A binding site made mostly of small polar side chains and exposed backbone, with patches of hydrophobic surface between them, poses an awkward chemical problem. A partner has to cover the greasy parts while replacing the hydrogen bonds that the polar parts would otherwise make with water. Here that site belongs to the lactose/cellobiose-specific IIB subunit of the PTS system from Anaerofustis stercorihominis, and the partner is a helical minibinder of 84 residues.

Target: MSKHINIVVSCGTGMATSTIVEQEIKQILKEENINASIIKCSTMALDSNLENADVVFLSTNYKLPDTVKWMSVFSLISGINEDEERDKIRKLLHEVSDS

Starting binder: PPPSEAEAAAVERRLLPHFRRLFREADALGPEVLRLITDAYFEAEEGMTDFRGAAGYASSYEALVERLQRKVDRARRVVERARQ

Predicted structure:
């Protein structure tokens, strides 16, 4: 039984882009049967949400410390190499869920 | 009144195909052009922040659409110049 993980999605200052990313992450979670909660926040609120985050998905150039599991999901927005990025997302989610 | 989360998402969905087309064109032209279009996209997101300022959101749905459309038009001109 996989553990429940807390996911943070932050896509700049606008809420519209994070909704698109959230929908894509939800679909992957369903396909992979991973138990998770998603919180969307602005970059300004990101630091206050990191303490409880198991993984962070960003579409911005904001850099996080190495102590945080994170990756860029900008390809979900741009459409460039989307499938490769989805595979990276799956790998990261299983890494966090299995640990 | 400022747009709701759903209204902002609707604006993004209307404009995203235009940016994705530009992203594909820029990718074909090389990494420097792709970076320029990526910067234009982030500038469009910063433009939403400028409308919100310290006190709020874009003043209306129409103002948000118009500002973002101008950013798309600027990015298109960058791609067209690179093709010359």
């Amino acid at each position: 039984m996989s553990k429940h993980i807390n996911i943070v999605v932050s896509c700049g200052t606008g809420m519209a882009t994070s909704t698109i990313v959230e929908q894509e992450i939800k679909q992957i979670l369903k396909e992979e049967n991973i138990n998770a909660s998603i919180i969307k926040c602005s970059t300004m609120a990101l630091d206050s949400n990191l303490e409880n985050a198991d993984v962070v998905f960003l579409s911005t150039n904001y850099k996080l410390p190495d102590t945080v599991k994170w990756m860029s999901v900008f390809s979900l927005i741009s459409g460039i190499n989307e499938d490769e990025e989805r595979d990276k997302i799956r790998k990261l989610l299983h890494e966090v869920s299995d640990s | 009144p400022p747009p709701s989360e759903a209204e902002a998402a609707a604006v993004e969905r209307r404009l995203l195909p235009h940016f994705r087309r530009l992203f594909r064109e820029a990718d074909a032209l090389g990494p420097e052009v792709l970076r320029l279009i990526t910067d234009a996209y982030f500038e469009a997101e910063e433009g939403m922040t400028d409308f919100r300022g310290a006190a709020g959101y874009a003043s209306s749905y129409e103002a948000l659409v118009e500002r973002l459309q101008r950013k798309v038009d600027r990015a298109r001109r960058v791609v067209e110049r690179a093709r010359q």

Each step changes the baseline, meaning the best design so far. All structures and binding effects are computed rather than measured, so they may be mistaken.

## Step 1: R20F

Binder R20, in helix 1, hydrogen-bonds to the backbone of target L76 and I77 and rests against I77 and S78. What does R20F do?

Prediction: The change is disfavored by the calculation, and the baseline stays. No reliable bound structure emerges, but a phenyl ring cannot donate arginine's hydrogen bonds, which probably matters.

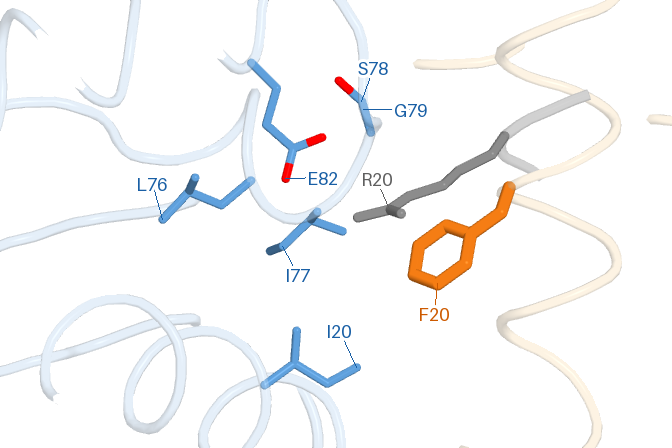
R20F near target L76, I77 and S78, with the old side chain gray, the new one orange and target residues blue. Dashes in these pictures mark polar contacts in a single prediction; the discussion ignores those that don't recur across predictions.

## Step 2: E12T

Also in helix 1, binder E12 touches target A16 and hydrogen-bonds to T17. How does E12T fare?

Prediction: It comes out far ahead and becomes the baseline. T12 sits against target A16 and I20, and binder Y57 now reaches target M15 and A16, although binder E5 and Y41 lose contact with target M15 and I77, respectively. A small, uncharged residue may suit this hydrophobic patch better than a carboxylate does.

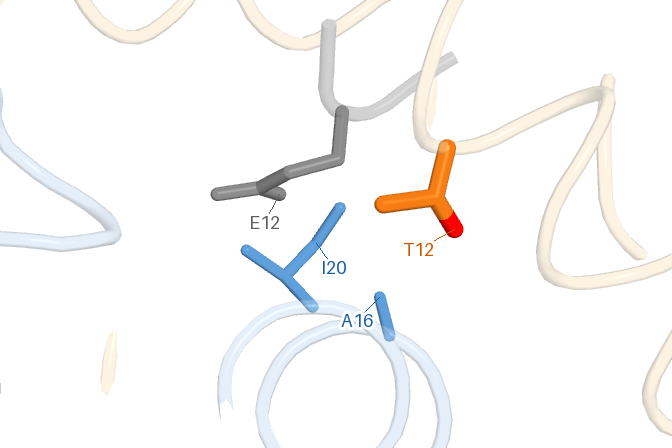
E12T beside target A16 and I20, with the old binder overlaid on the new pose.

## Step 3: F42Y

Binder F42, in helix 2, lies against target S59, T60 and F74. What comes of adding a hydroxyl with F42Y?

Prediction: Tyrosine is tolerated but brings no gain, so F42 stays. The ring meets the same residues, and its hydroxyl appears to find no steady partner.

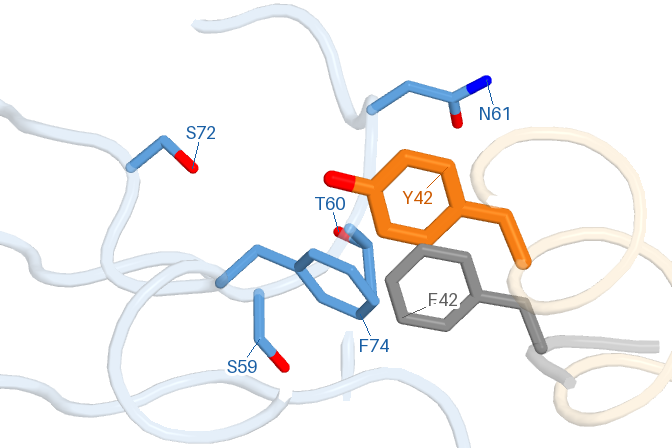
F42Y among target S59, T60, N61 and F74.

## Step 4: D39Q

Binder D39, in helix 2, has no lasting contact with the target. Does the longer, neutral side chain of D39Q matter?

Prediction: Little difference is expected, and the baseline holds. Q39 only grazes target N61, probably too lightly to count.

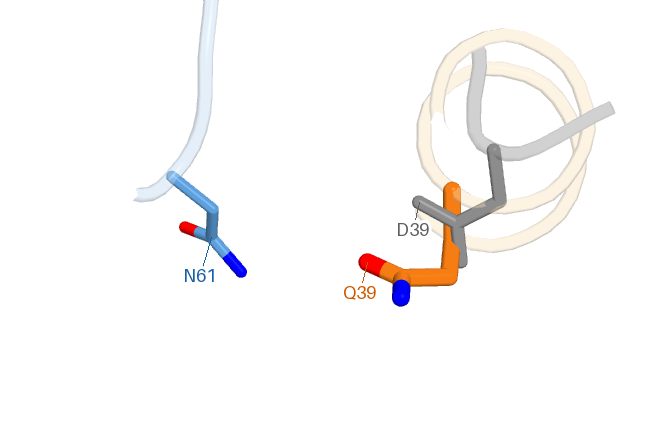
D39Q near target N61.

## Step 5: F23I

From helix 1, binder F23 presses against target F74, S78 and I80. What happens with F23I?

Prediction: This is expected to reduce affinity and is dropped. I23 keeps only target I80. Elsewhere, binder F42 loses target T60 while binder E46 picks up target T13. Isoleucine seems too small to span the patch that the ring covers.

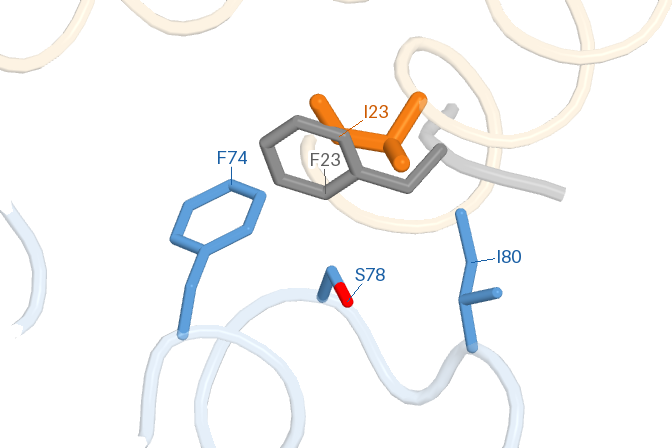
F23I facing target F74, S78 and I80.

## Step 6: F42W

How does a larger ring, F42W, do where binder F42 meets target S59, T60 and F74?

Prediction: It comes out level with the baseline and is not kept. W42 retains those neighbors, adds target N61 and hydrogen-bonds to the S59 backbone, while binder Y57 loses target M15. Extra local contacts need not improve the whole interface.

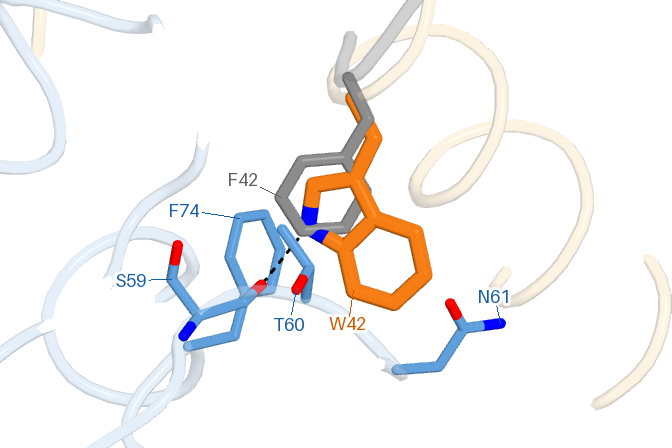
F42W with target S59, T60, N61 and F74.

## Step 7: D27K

Binder D27, in helix 1, leans on target I80. What does reversing its charge with D27K do?

Prediction: The calculation has no real preference, so D27 remains. Lysine touches I80 too, suggesting that this contact depends little on charge.

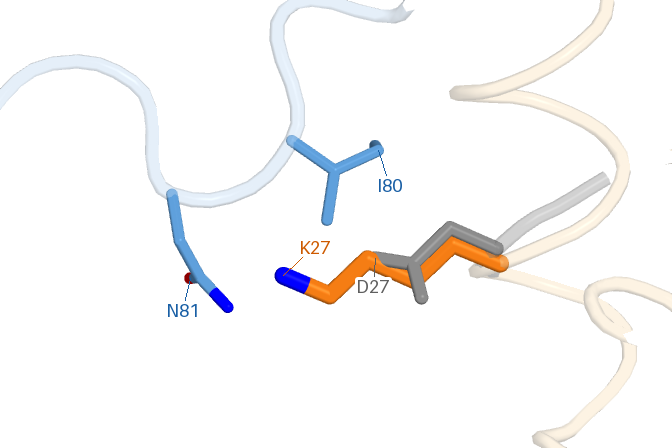
D27K beside target I80 and N81.

## Step 8: Y57L

In helix 3, binder Y57 covers target M15 and A16 and hydrogen-bonds to the A16 backbone. What follows from Y57L?

Prediction: Leucine is predicted to be tolerated, though it is not adopted. It makes no persistent target contact, so the tyrosine's interactions apparently contribute little.

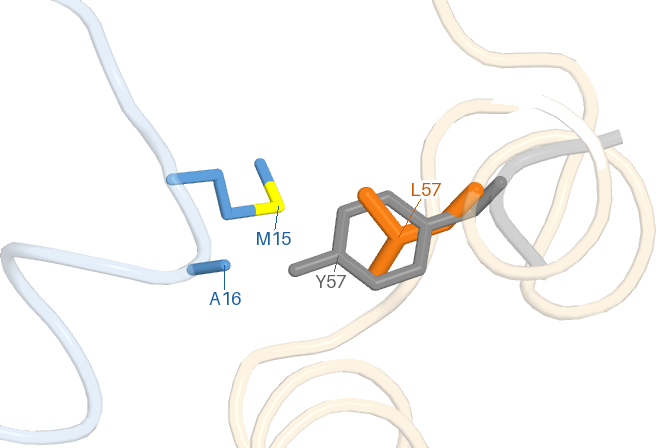
Y57L near target M15 and A16.

## Step 9: R13A/Y41R/F42L/E45K

Binder R13, in helix 1, hydrogen-bonds to target Q23. In helix 2, Y41 hydrogen-bonds to target T17 and touches F74, F42 meets target S59, T60 and F74, and E45 lies against target G14 while hydrogen-bonding to the side chain and backbone of T17. How does R13A/Y41R/F42L/E45K fare?

Prediction: The set is strongly disfavored and is discarded. A13 loses touch with the target, R41 keeps only target F74, L42 keeps target T60 and F74, and K45 merely brushes target T17. Losing the hydrogen bonds to T17 is a plausible cause, but no single change can be blamed.

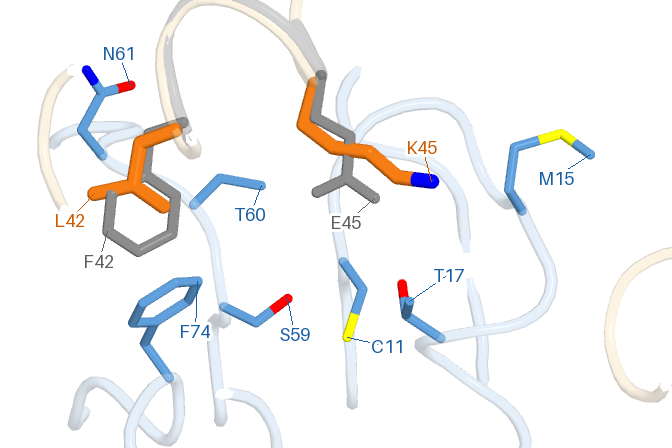
F42L and E45K near target T17, T60 and F74, with the old binder overlaid on the new pose.

## Step 10: R20Y

Binder R20 now hydrogen-bonds to the backbone of target L76 and I77, contacts S78 and G79, and forms a salt bridge with E82. What is the effect of R20Y?

Prediction: It is expected to hurt badly, and R20 stays. The binder cannot be placed with confidence. Like phenylalanine, tyrosine lacks the positive, multi-donor tip that probably suits these backbone carbonyls and the nearby carboxylate.

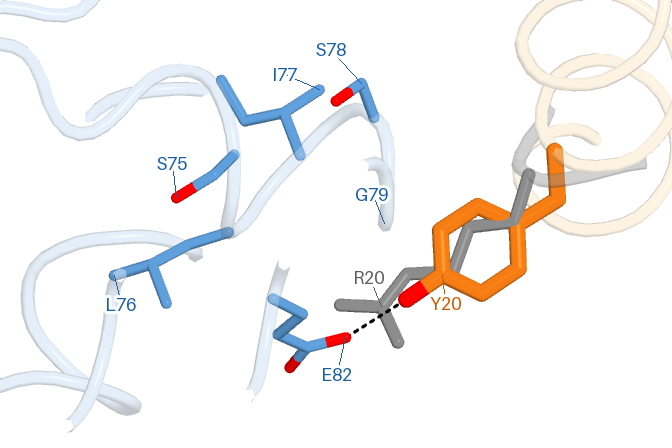
R20Y with target L76, I77, S78, G79 and E82.

## Step 11: L16M/R20H/Y41V/E45H

Binder L16, in helix 1, nestles against target I20 and I77. Binder R20 engages the target's L76 and I77 backbone and E82, while binder Y41 and E45 hydrogen-bond to target T17. What does L16M/R20H/Y41V/E45H do?

Prediction: This combination comes out far behind and is set aside. There is no trustworthy pose to inspect. Shortening several hydrogen-bonding residues could explain the result, though their effects cannot be separated.

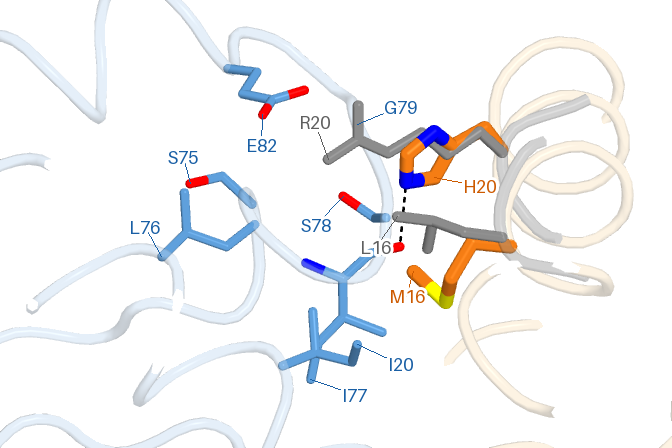
R20H and L16M near target I20, L76, I77 and E82.

## Step 12: F42I

The ring of binder F42 lies across target S59, T60 and F74. What happens when F42I makes this position aliphatic?

Prediction: The change is advantageous and joins the baseline. I42 touches target T60 and F74, binder D39 gains a hydrogen bond to target N61, and binder Y41 regains target I77. A compact, branched side chain may let helix 2 settle in a way the aromatic rings do not.

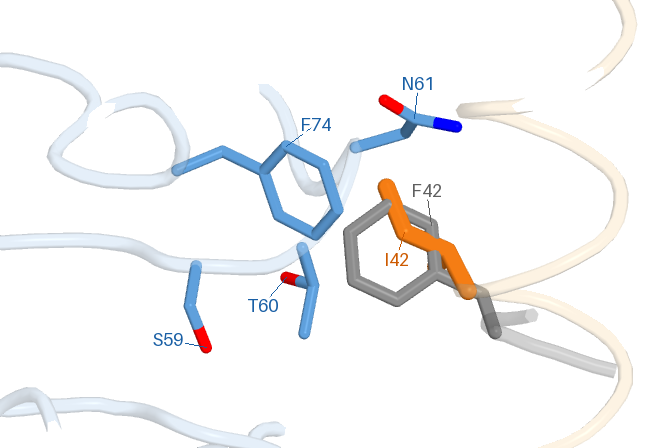
F42I among target S59, T60, N61 and F74.

## Step 13: G56S

Binder G56, in helix 3, makes no stable target contact. Does G56S alter anything?

Prediction: It is expected neither to help nor to hurt, and is left out. Serine does not engage the target either.

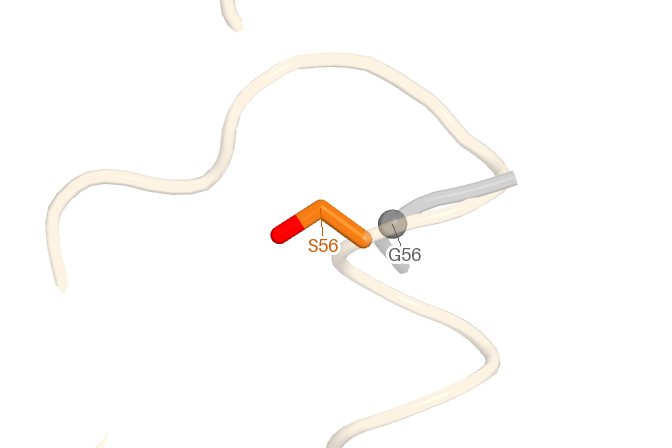
G56S, with no target residue close enough to draw.

## Step 14: E46D

Binder E46, in helix 2, touches target G12 and hydrogen-bonds through its own backbone to target T13. What does shortening it with E46D do?

Prediction: The two designs come out about even, so E46 stays for now. D46 keeps that bond and adds one to the target T13 backbone but loses target G12, perhaps an even trade.

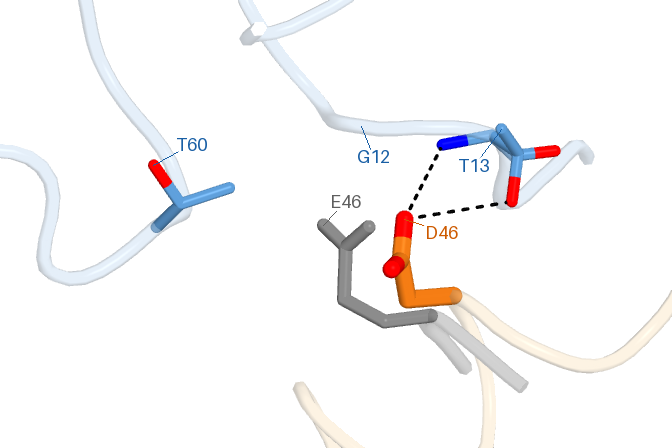
E46D beside target G12, T13 and T60.

## Step 15: Y61V

Binder Y61, in helix 3, just skims target G14. How does Y61V compare?

Prediction: Valine is tolerated, without displacing the baseline. It has no regular contact with the target, and the glancing one it gives up was probably worth little.

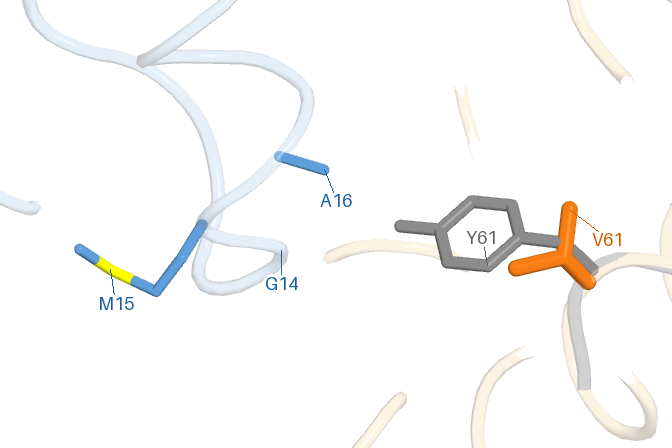
Y61V near target G14, M15 and A16.

## Step 16: E5K

Binder E5, early in helix 1, sits close to another negative charge, target E22. What does E5K bring?

Prediction: The reversal is predicted to be highly damaging and is rejected. K5 finds no steady partner. Binder D39 and E45 lose their hydrogen bonds to target N61 and T13, respectively, while binder T49 gains one to T13. The local contacts do not explain the loss. Repulsion from target K40, which pairs with E5 in the starting design, is one possibility.

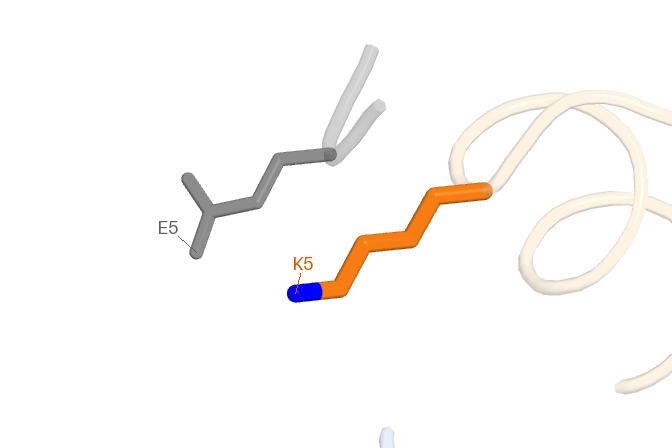
E5K, with the old binder overlaid on the new pose and no target residue near enough to draw.

## Step 17: F23R

Binder F23 spans target F74, S78 and I80. How does the long, charged side chain of F23R fare there?

Prediction: Affinity is expected to fall sharply, so F23 is retained. The calculation finds no dependable binding arrangement. Burying a charge against this largely hydrophobic patch is likely to be costly.

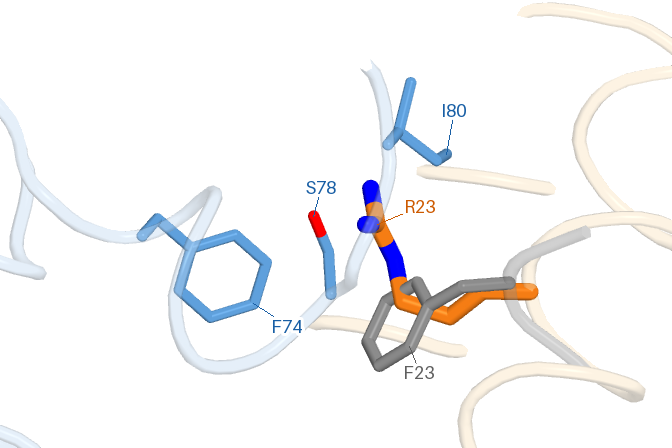
F23R facing target F74, S78 and I80.

## Step 18: P3D

Binder P3, in the N-terminal loop, has only a faint contact with target M15. What comes of P3D?

Prediction: The calculation is indifferent, and P3 stays. D3 makes no lasting contact, binder E5 regains target M15, and binder R20 loses target G79. The position seems peripheral.

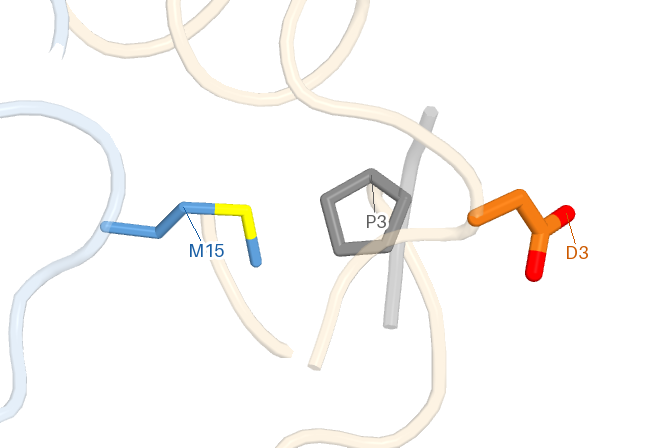
P3D near target M15.

## Step 19: T12M/A44G/E46D/Y61V

Binder T12 rests on target A16 and I20, and binder A44, in helix 2, has no steady target contact. Binder E46 meets target G12 and T13, while binder Y61 grazes target G14. What does T12M/A44G/E46D/Y61V do?

Prediction: The set is favored by the calculation and becomes the baseline. M12 touches target A16 and I20, D46 hydrogen-bonds to target T13, and G44 and V61 stay out of the interface. Binder A9 gains target T19. Binder E45 gains a hydrogen bond to the target A16 backbone and loses one to T13, and binder D39 loses its bond to target N61.

Methionine may fill the hydrophobic patch more fully. E46D and Y61V were each neutral alone, which points toward T12M, A44G or a joint effect, but no variant separates these.

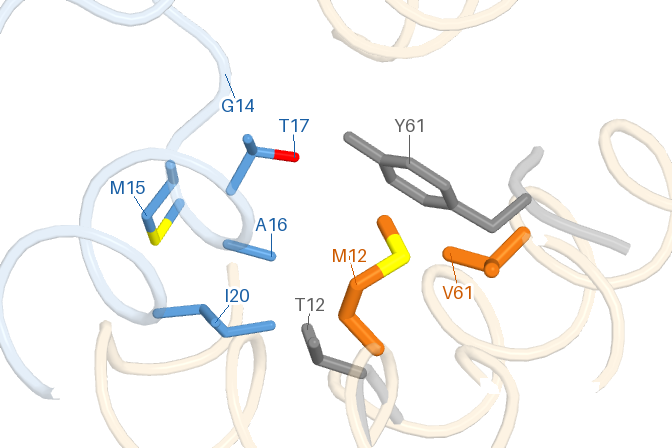
T12M and Y61V near target G14, M15, A16 and I20.

## The resulting design

The best design overall comes from step 19. It carries E12M/F42I/A44G/E46D/Y61V relative to the start and comes out far ahead of it in the prediction, with a confidently modelled interface.

Final binder: PPPSEAEAAAVMRRLLPHFRRLFREADALGPEVLRLITDAYIEGEDGMTDFRGAAGYASSVEALVERLQRKVDRARRVVERARQ

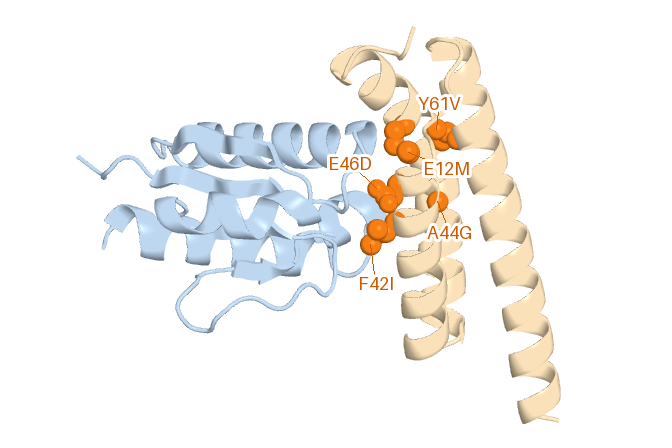
The final complex, with the target pale blue, the binder pale orange and side chains that differ from the start as orange spheres.

## What this target wants

On binder helix 1, the predictions favor arginine at 20, where it can reach the backbone of target L76 and I77 and the charge of E82. They favor phenylalanine at 23, across target F74, S78 and I80. Position 12 does better with an uncharged residue against target A16 and I20: threonine, or methionine as part of a combination.

On helix 2, isoleucine is preferred to aromatic rings at 42, beside target T60 and F74. Binder Y41 and E45 supply hydrogen bonds around target T17 and look worth keeping, though they were only changed in groups. Binder positions 3, 27, 39, 46, 56, 57 and 61 each accept the substitution tried.

The predictions argue against aromatic residues at binder position 20, a smaller or charged side chain at 23, glutamate at 12, and lysine at 5, where glutamate pairs with target K40 in the final model.